# Side-chain preferences of a nanobody against a TfoX N-terminal domain

The nanobody covered a mostly helical surface of a bacterial TfoX N-terminal domain-containing protein, where lysines and glutamates mingled with hydrophobic side chains and adjoining loops supplied phenylalanines. All structures and binding changes described here were computed, not measured.

Target sequence: MEEQKALFEQIRAKLIEKEKLVTTGKMMSTEAIKYDGNVFAFISKNGNMVFKFGKNFDPEAQDFESIPFNPFKNKGPLAGWFEVSFSQQELWESLTLEALTVIKKNK

Starting nanobody: EVQLVESGGGLVQPGRSLTLSCAASGFTVSSYLMGWYRQAPGKQRELVAAIVDDLITYADSVKGRFTISRDNAKNSIYLQMNSLRPEDTALYYCAAVNATNLRRYWGQGTQVTVSS

Co-folded model of the target and the binder:
């Protein structure tokens, strides 16, 4: 948990330093990363990163594992959001940059 | 068809330099997220450097030693690797990411070996 949060915070700080519109935020009571006021990544309560890759993202076409993020008990997953476990922590920085690129182009 | 062709790898002594090149076809490098990744045996592929629009980022382990650049006229990206260390030994891949759907394309890789 501390390692996962530390890596998340390091990635966020690096982006904030380089991008004026990237800021801290909250998502479902956890720490998040925003672009121009909109969250595009956060750390889950389980210590995994969750990314807004969008509805065109195909998890089965990737060379890494992700699952649709589902915060709901009685519904399907939140569309366009995907969870990537800490076991793939070496991918977190690049995936954060990719999610940033997606939110920039969807504005 | 998207293709990425890396070149410039080799065997070098510690402290020396190499320049990697990646020639792209089937898309314009300026419109994609472009990056260099590396994979050492038994490890996951990791980001070394990326360039998208005006944003350039480096892995902490290479910052100050490696430089990514983009030449739109040649539709290519480069990685200048200075002050090479044995821990830089890896297969280096060029990657292109479509920002609309995050479809990712990889080159075949070019081997860099740093050994005394």

Numbering is sequential along each chain and follows no antibody scheme. Each round modified the parent, meaning the best design up to that point.

## 1. Positions 59 and 101

With proline in place of Ala59 in CDR2 and tryptophan in place of Asn101 in CDR3, the nanobody was predicted to bind more weakly. Asparagine had rested against target Asn56, which tryptophan only grazed, while proline added just a glancing contact with target Lys14.

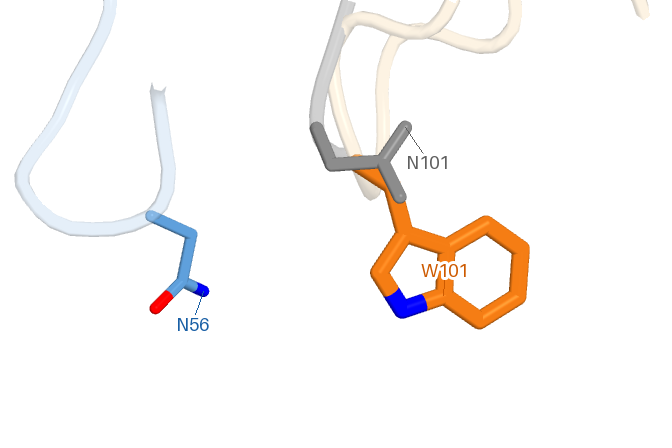
Tryptophan (orange) in place of Asn101 (gray), with target Asn56 (blue). The close-ups each come from a single predicted structure, whose polar contacts are dashed; the discussion ignores those that don't recur across predictions.

## 2. Positions 33 and 99

Histidine in place of Leu33 in CDR1 and leucine in place of Ala99 in CDR3 lowered predicted affinity. Histidine kept the contacts with target Leu97 and Glu98 and added Ser94, while the new leucine kept target Thr101 but lost Lys105. New hydrogen bonds elsewhere to target Ser94 apparently did not compensate.

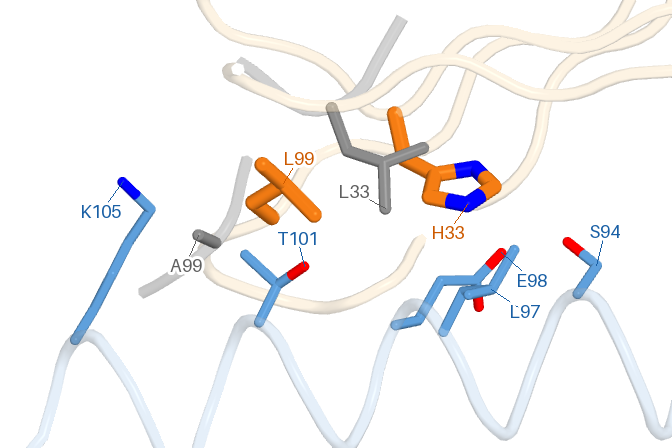
Histidine in place of Leu33 and leucine in place of Ala99, with target Leu97, Glu98 and Thr101.

## 3. Positions 33 and 56

Glutamine in place of Leu33, with tyrosine in place of Ile56 in CDR2, came out behind in the prediction. Glutamine hydrogen-bonded to target Thr101 but gave up target Leu97, plausibly a valuable hydrophobic partner. Tyrosine preserved the backbone hydrogen bond to target Lys18.

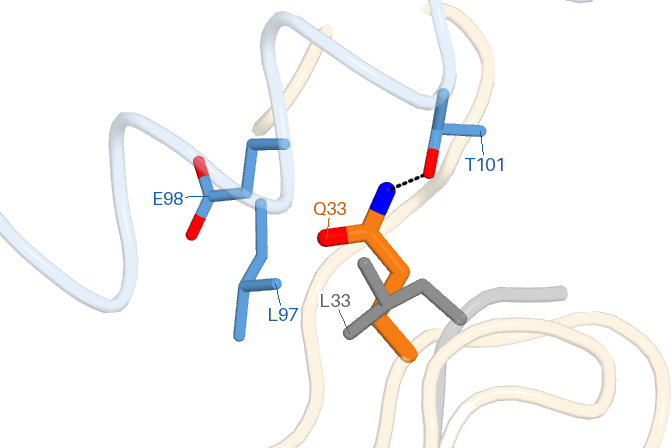
Glutamine in place of Leu33, with target Leu97, Glu98 and Thr101.

## 4. Positions 97 and 99

Lysine in place of Val97 and valine in place of Ala99 were expected to reduce affinity greatly. The original CDR3 residues had lain against target Glu98, Thr101 and Lys105. The variant could not be placed reliably, so crowding by the larger side chains remained a conjecture.

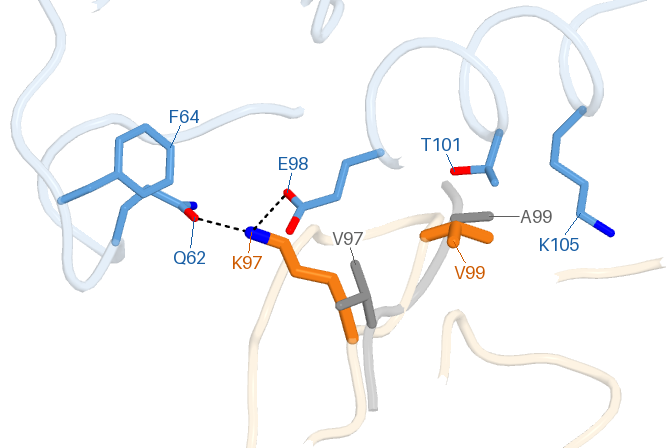
Lysine in place of Val97 and valine in place of Ala99, with target Glu98, Thr101 and Lys105.

## 5. Positions 55 and 101

With isoleucine in place of Leu55 in CDR2 and lysine in place of Asn101, predicted affinity was lower. Isoleucine stayed against target Glu19 but exchanged Lys18 for Leu100. The new lysine found no stable partner, so packing against target Asn56 suffered, as in round 1.

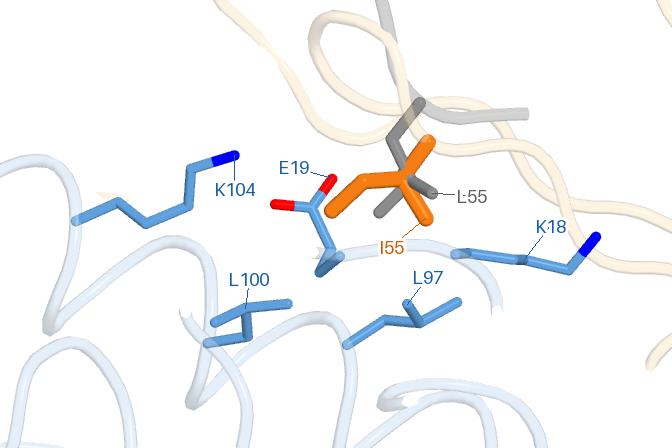
Isoleucine in place of Leu55, with target Lys18, Glu19 and Leu100.

## 6. Positions 100 and 104

Isoleucine in place of Thr100 and threonine in place of Arg104, both in CDR3, came out far behind in the prediction. Binder Thr100 had only brushed target Asn56, whereas the arginine had formed a salt bridge with target Glu98. The missing charge was a plausible cause, but no dependable structure emerged to check it.

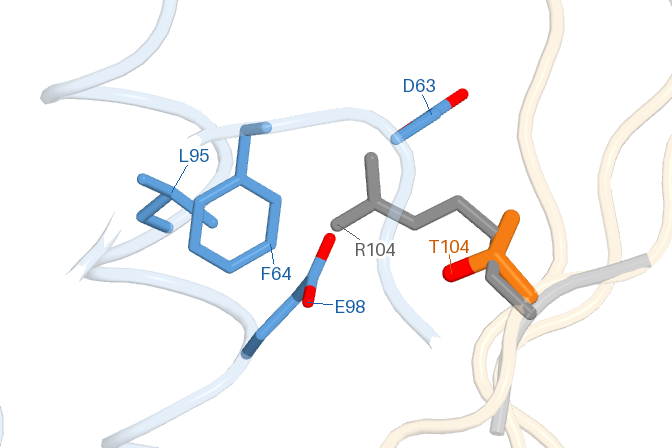
Threonine in place of Arg104, with target Asp63, Phe64 and Glu98.

## 7. Positions 57 and 102

A design with leucine in place of Thr57 in CDR2 and isoleucine in place of Leu102 in CDR3 was predicted to bind more tightly and became the parent. Leucine settled against target Lys14, Glu93 and Leu97, which the shorter, polar threonine had scarcely reached. Isoleucine retained target Phe53, Phe57, Glu98 and Val102 and added a backbone hydrogen bond to Gln62. Either gain might have outweighed the loss of binder Ile56's bond to target Lys18.

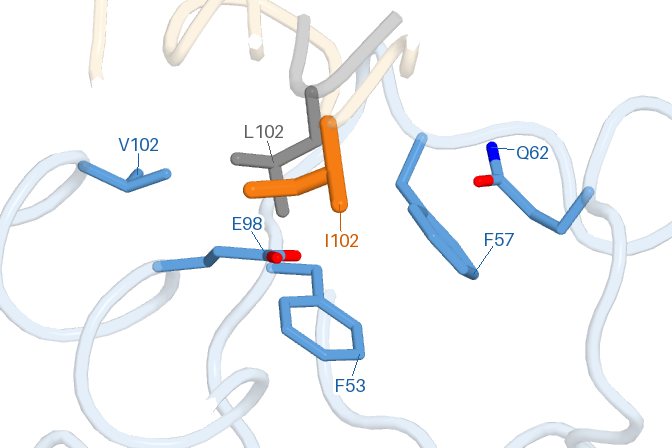
Isoleucine in place of Leu102, with target Phe53, Phe57, Gln62 and Val102.

## 8. Positions 57 and 102

Asparagine in place of Leu57 and tyrosine in place of Ile102 were expected to reduce affinity. Asparagine traded leucine's packing for a hydrogen bond to target Glu93. Tyrosine still met the target's hydrophobic cluster of Phe53, Phe57 and Val102 and reached its Ala99, but lost the bond to Gln62.

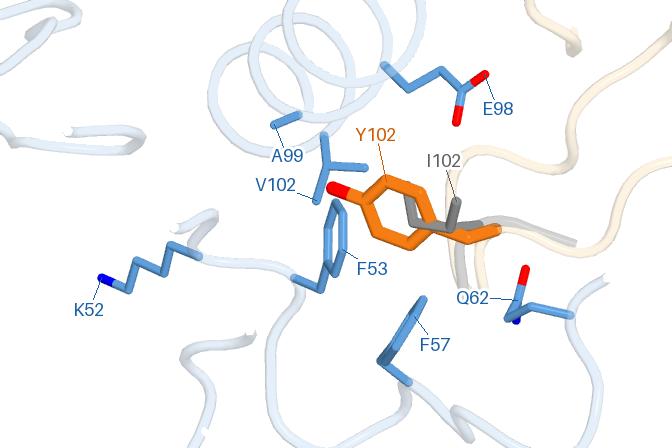
Tyrosine in place of Ile102, with target Phe53, Phe57, Gln62 and Ala99.

## 9. Positions 102 and 104

Leucine in place of Ile102, a reversion, and lysine in place of Arg104 raised predicted affinity, and both were carried forward. Leucine kept the hydrophobic packing without the backbone bond to target Gln62. Arginine had bridged to target Asp63 and Glu98, whereas lysine kept only the Glu98 bridge and hydrogen-bonded to Gln62. The two contributions could not be separated.

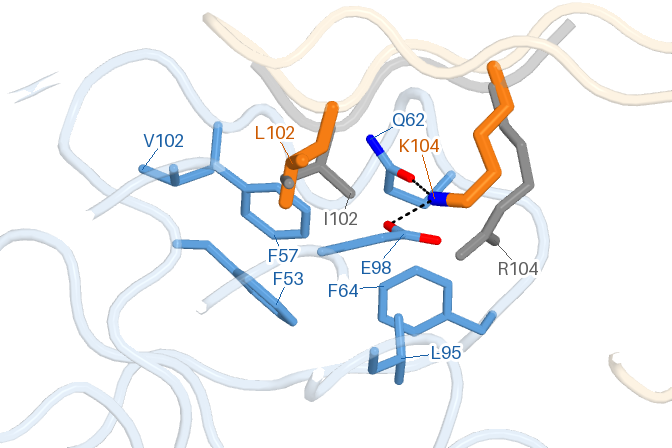
Leucine in place of Ile102 and lysine in place of Arg104, with target Phe53, Gln62 and Glu98.

## 10. Position 58

Methionine in place of Tyr58 in CDR2 left predicted affinity about the same, and the parent was retained. Both residues bonded to target Lys14 through the backbone, which probably explained the tolerance.

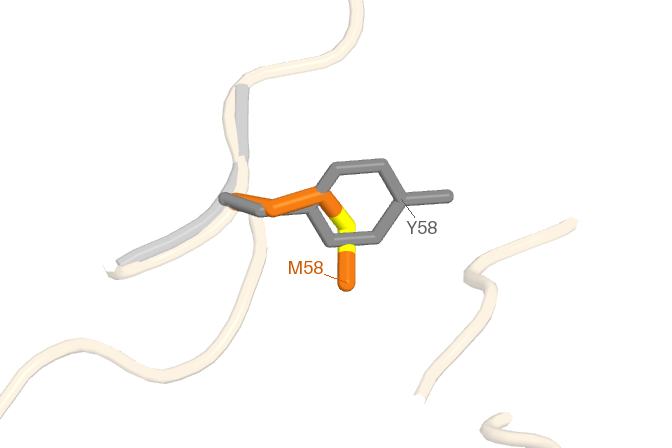
Methionine in place of Tyr58, with no target residue near enough to draw.

## 11. Positions 33 and 99

With proline in place of Leu33 and arginine in place of Ala99, predicted affinity was much lower. Proline abandoned target Leu97 and Glu98 for Thr101, and its rigid ring may have distorted CDR1. Arginine kept alanine's contact with target Lys105, while binder Lys104 lost its bond to target Gln62.

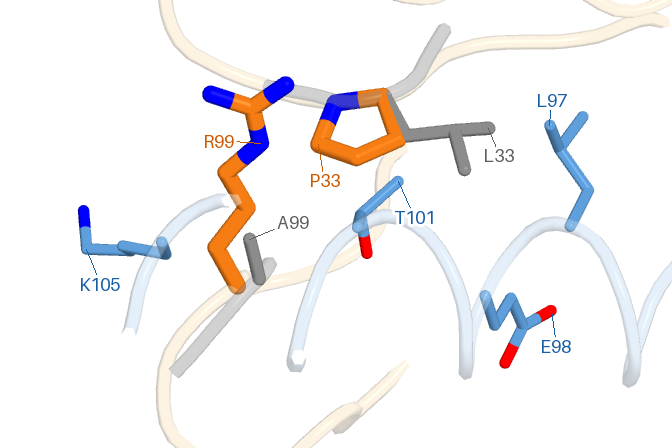
Proline in place of Leu33 and arginine in place of Ala99, with target Leu97, Glu98, Thr101 and Lys105.

## 12. Positions 50 and 57

Methionine in place of Ala50 and lysine in place of Leu57, both in CDR2, weakened predicted binding. Methionine pressed against target Ser94 and Leu97, where alanine had made little contact. Lysine formed a salt bridge with target Glu93 but left Lys14 and Leu97. As in round 8, a polar bond seemed a poor exchange for leucine's packing, although neither round isolated it.

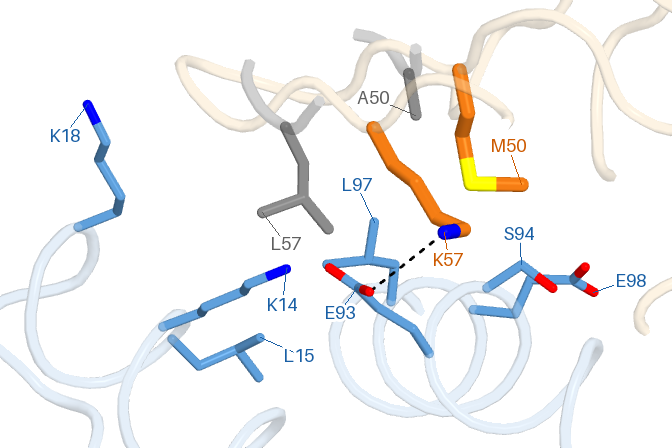
Methionine in place of Ala50 and lysine in place of Leu57, with target Lys14, Glu93, Ser94 and Leu97.

## 13. Position 99

Arginine in place of Ala99, alone, was expected to enhance affinity and entered the parent. Its contact shifted from target Lys105 to Thr101, which binder Leu33 and Val52 now also met, and binder Thr100 settled against target Asn56. This broader packing apparently outweighed the lost bond between binder Lys104 and target Gln62. The result also implicated proline in the round 11 decline.

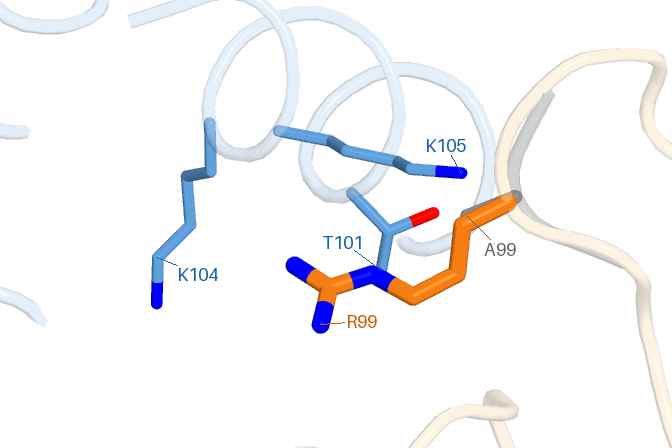
Arginine in place of Ala99, with target Thr101, Lys104 and Lys105.

## 14. Positions 50 and 102

Threonine in place of Ala50 and phenylalanine in place of Leu102 sharply lowered predicted affinity. Threonine made firmer contact with target Leu97, and phenylalanine kept leucine's partners, so local contacts offered little explanation. Elsewhere, binder Leu33 lost target Thr101, and binder Thr100 and Asn101 lost target Asn56, perhaps because the ring displaced CDR3.

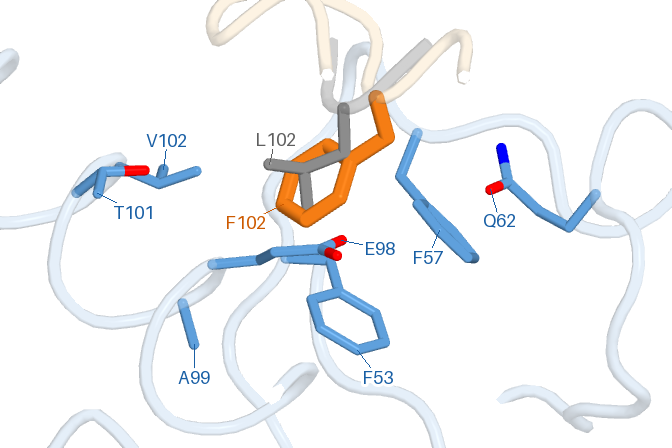
Phenylalanine in place of Leu102, with target Phe53, Phe57, Glu98 and Val102.

## 15. Positions 34 and 56

Threonine in place of Met34 in CDR1 and glutamate in place of Ile56 came out roughly level in the prediction and were not kept. Before and after, position 34 had no lasting target contact and position 56 merely skimmed target Lys18.

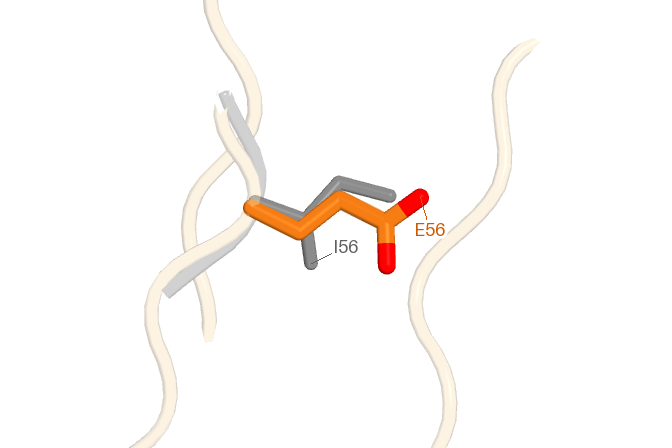
Glutamate in place of Ile56, with no target residue near enough to draw.

## 16. Position 104

With isoleucine in place of Lys104, the nanobody was predicted to bind far more weakly. Isoleucine lay against target Phe64 but could not form the salt bridge to Glu98. New framework contacts did not rescue it, suggesting that this charge pair mattered greatly.

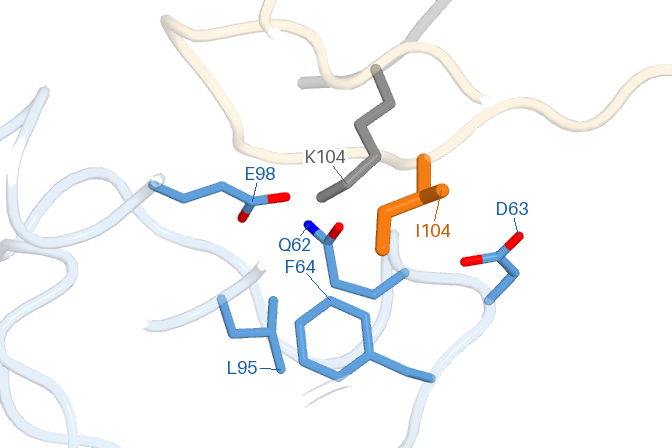
Isoleucine in place of binder Lys104, with target Gln62, Phe64 and Glu98.

## What the target favored

The best design came from round 13 and was predicted to bind far more tightly than the start. It carried leucine in place of Thr57, arginine in place of Ala99 and lysine in place of Arg104.

Final nanobody: EVQLVESGGGLVQPGRSLTLSCAASGFTVSSYLMGWYRQAPGKQRELVAAIVDDLILYADSVKGRFTISRDNAKNSIYLQMNSLRPEDTALYYCAAVNRTNLRKYWGQGTQVTVSS

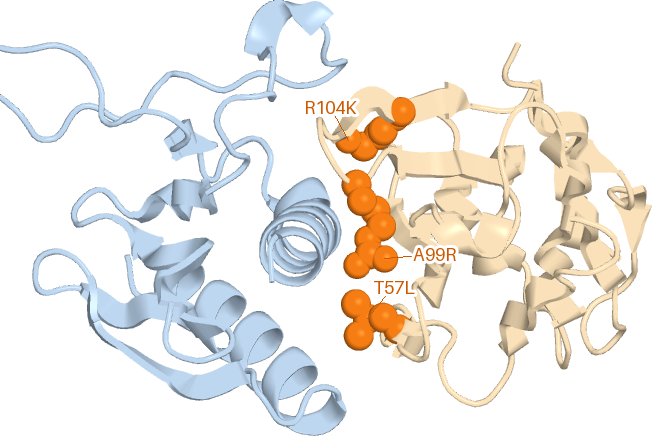
The final complex, with the target pale blue, the binder pale orange and side chains differing from the start as orange spheres.

The predictions favored a positive charge at binder position 104, facing target Glu98, and arginine at 99, against target Thr101. Single substitutions supported both. Paired substitutions suggested, less firmly, leucine at binder position 33 against target Leu97, leucine at 57 along target Lys14 and Glu93, and leucine or isoleucine at 102 against target Phe53, Phe57 and Val102. Asparagine at binder position 101 appeared worth keeping beside target Asn56, whereas binder positions 34, 56 and 58 tolerated some change.

The predictions disfavored designs with an uncharged residue at binder position 104, an aromatic ring at 102, proline at 33, or polar replacements for the leucines at 33 and 57, as well as lysine at 97 paired with valine at 99. Extra hydrogen bonds or salt bridges did not raise predicted affinity when they came at the expense of those leucines' packing.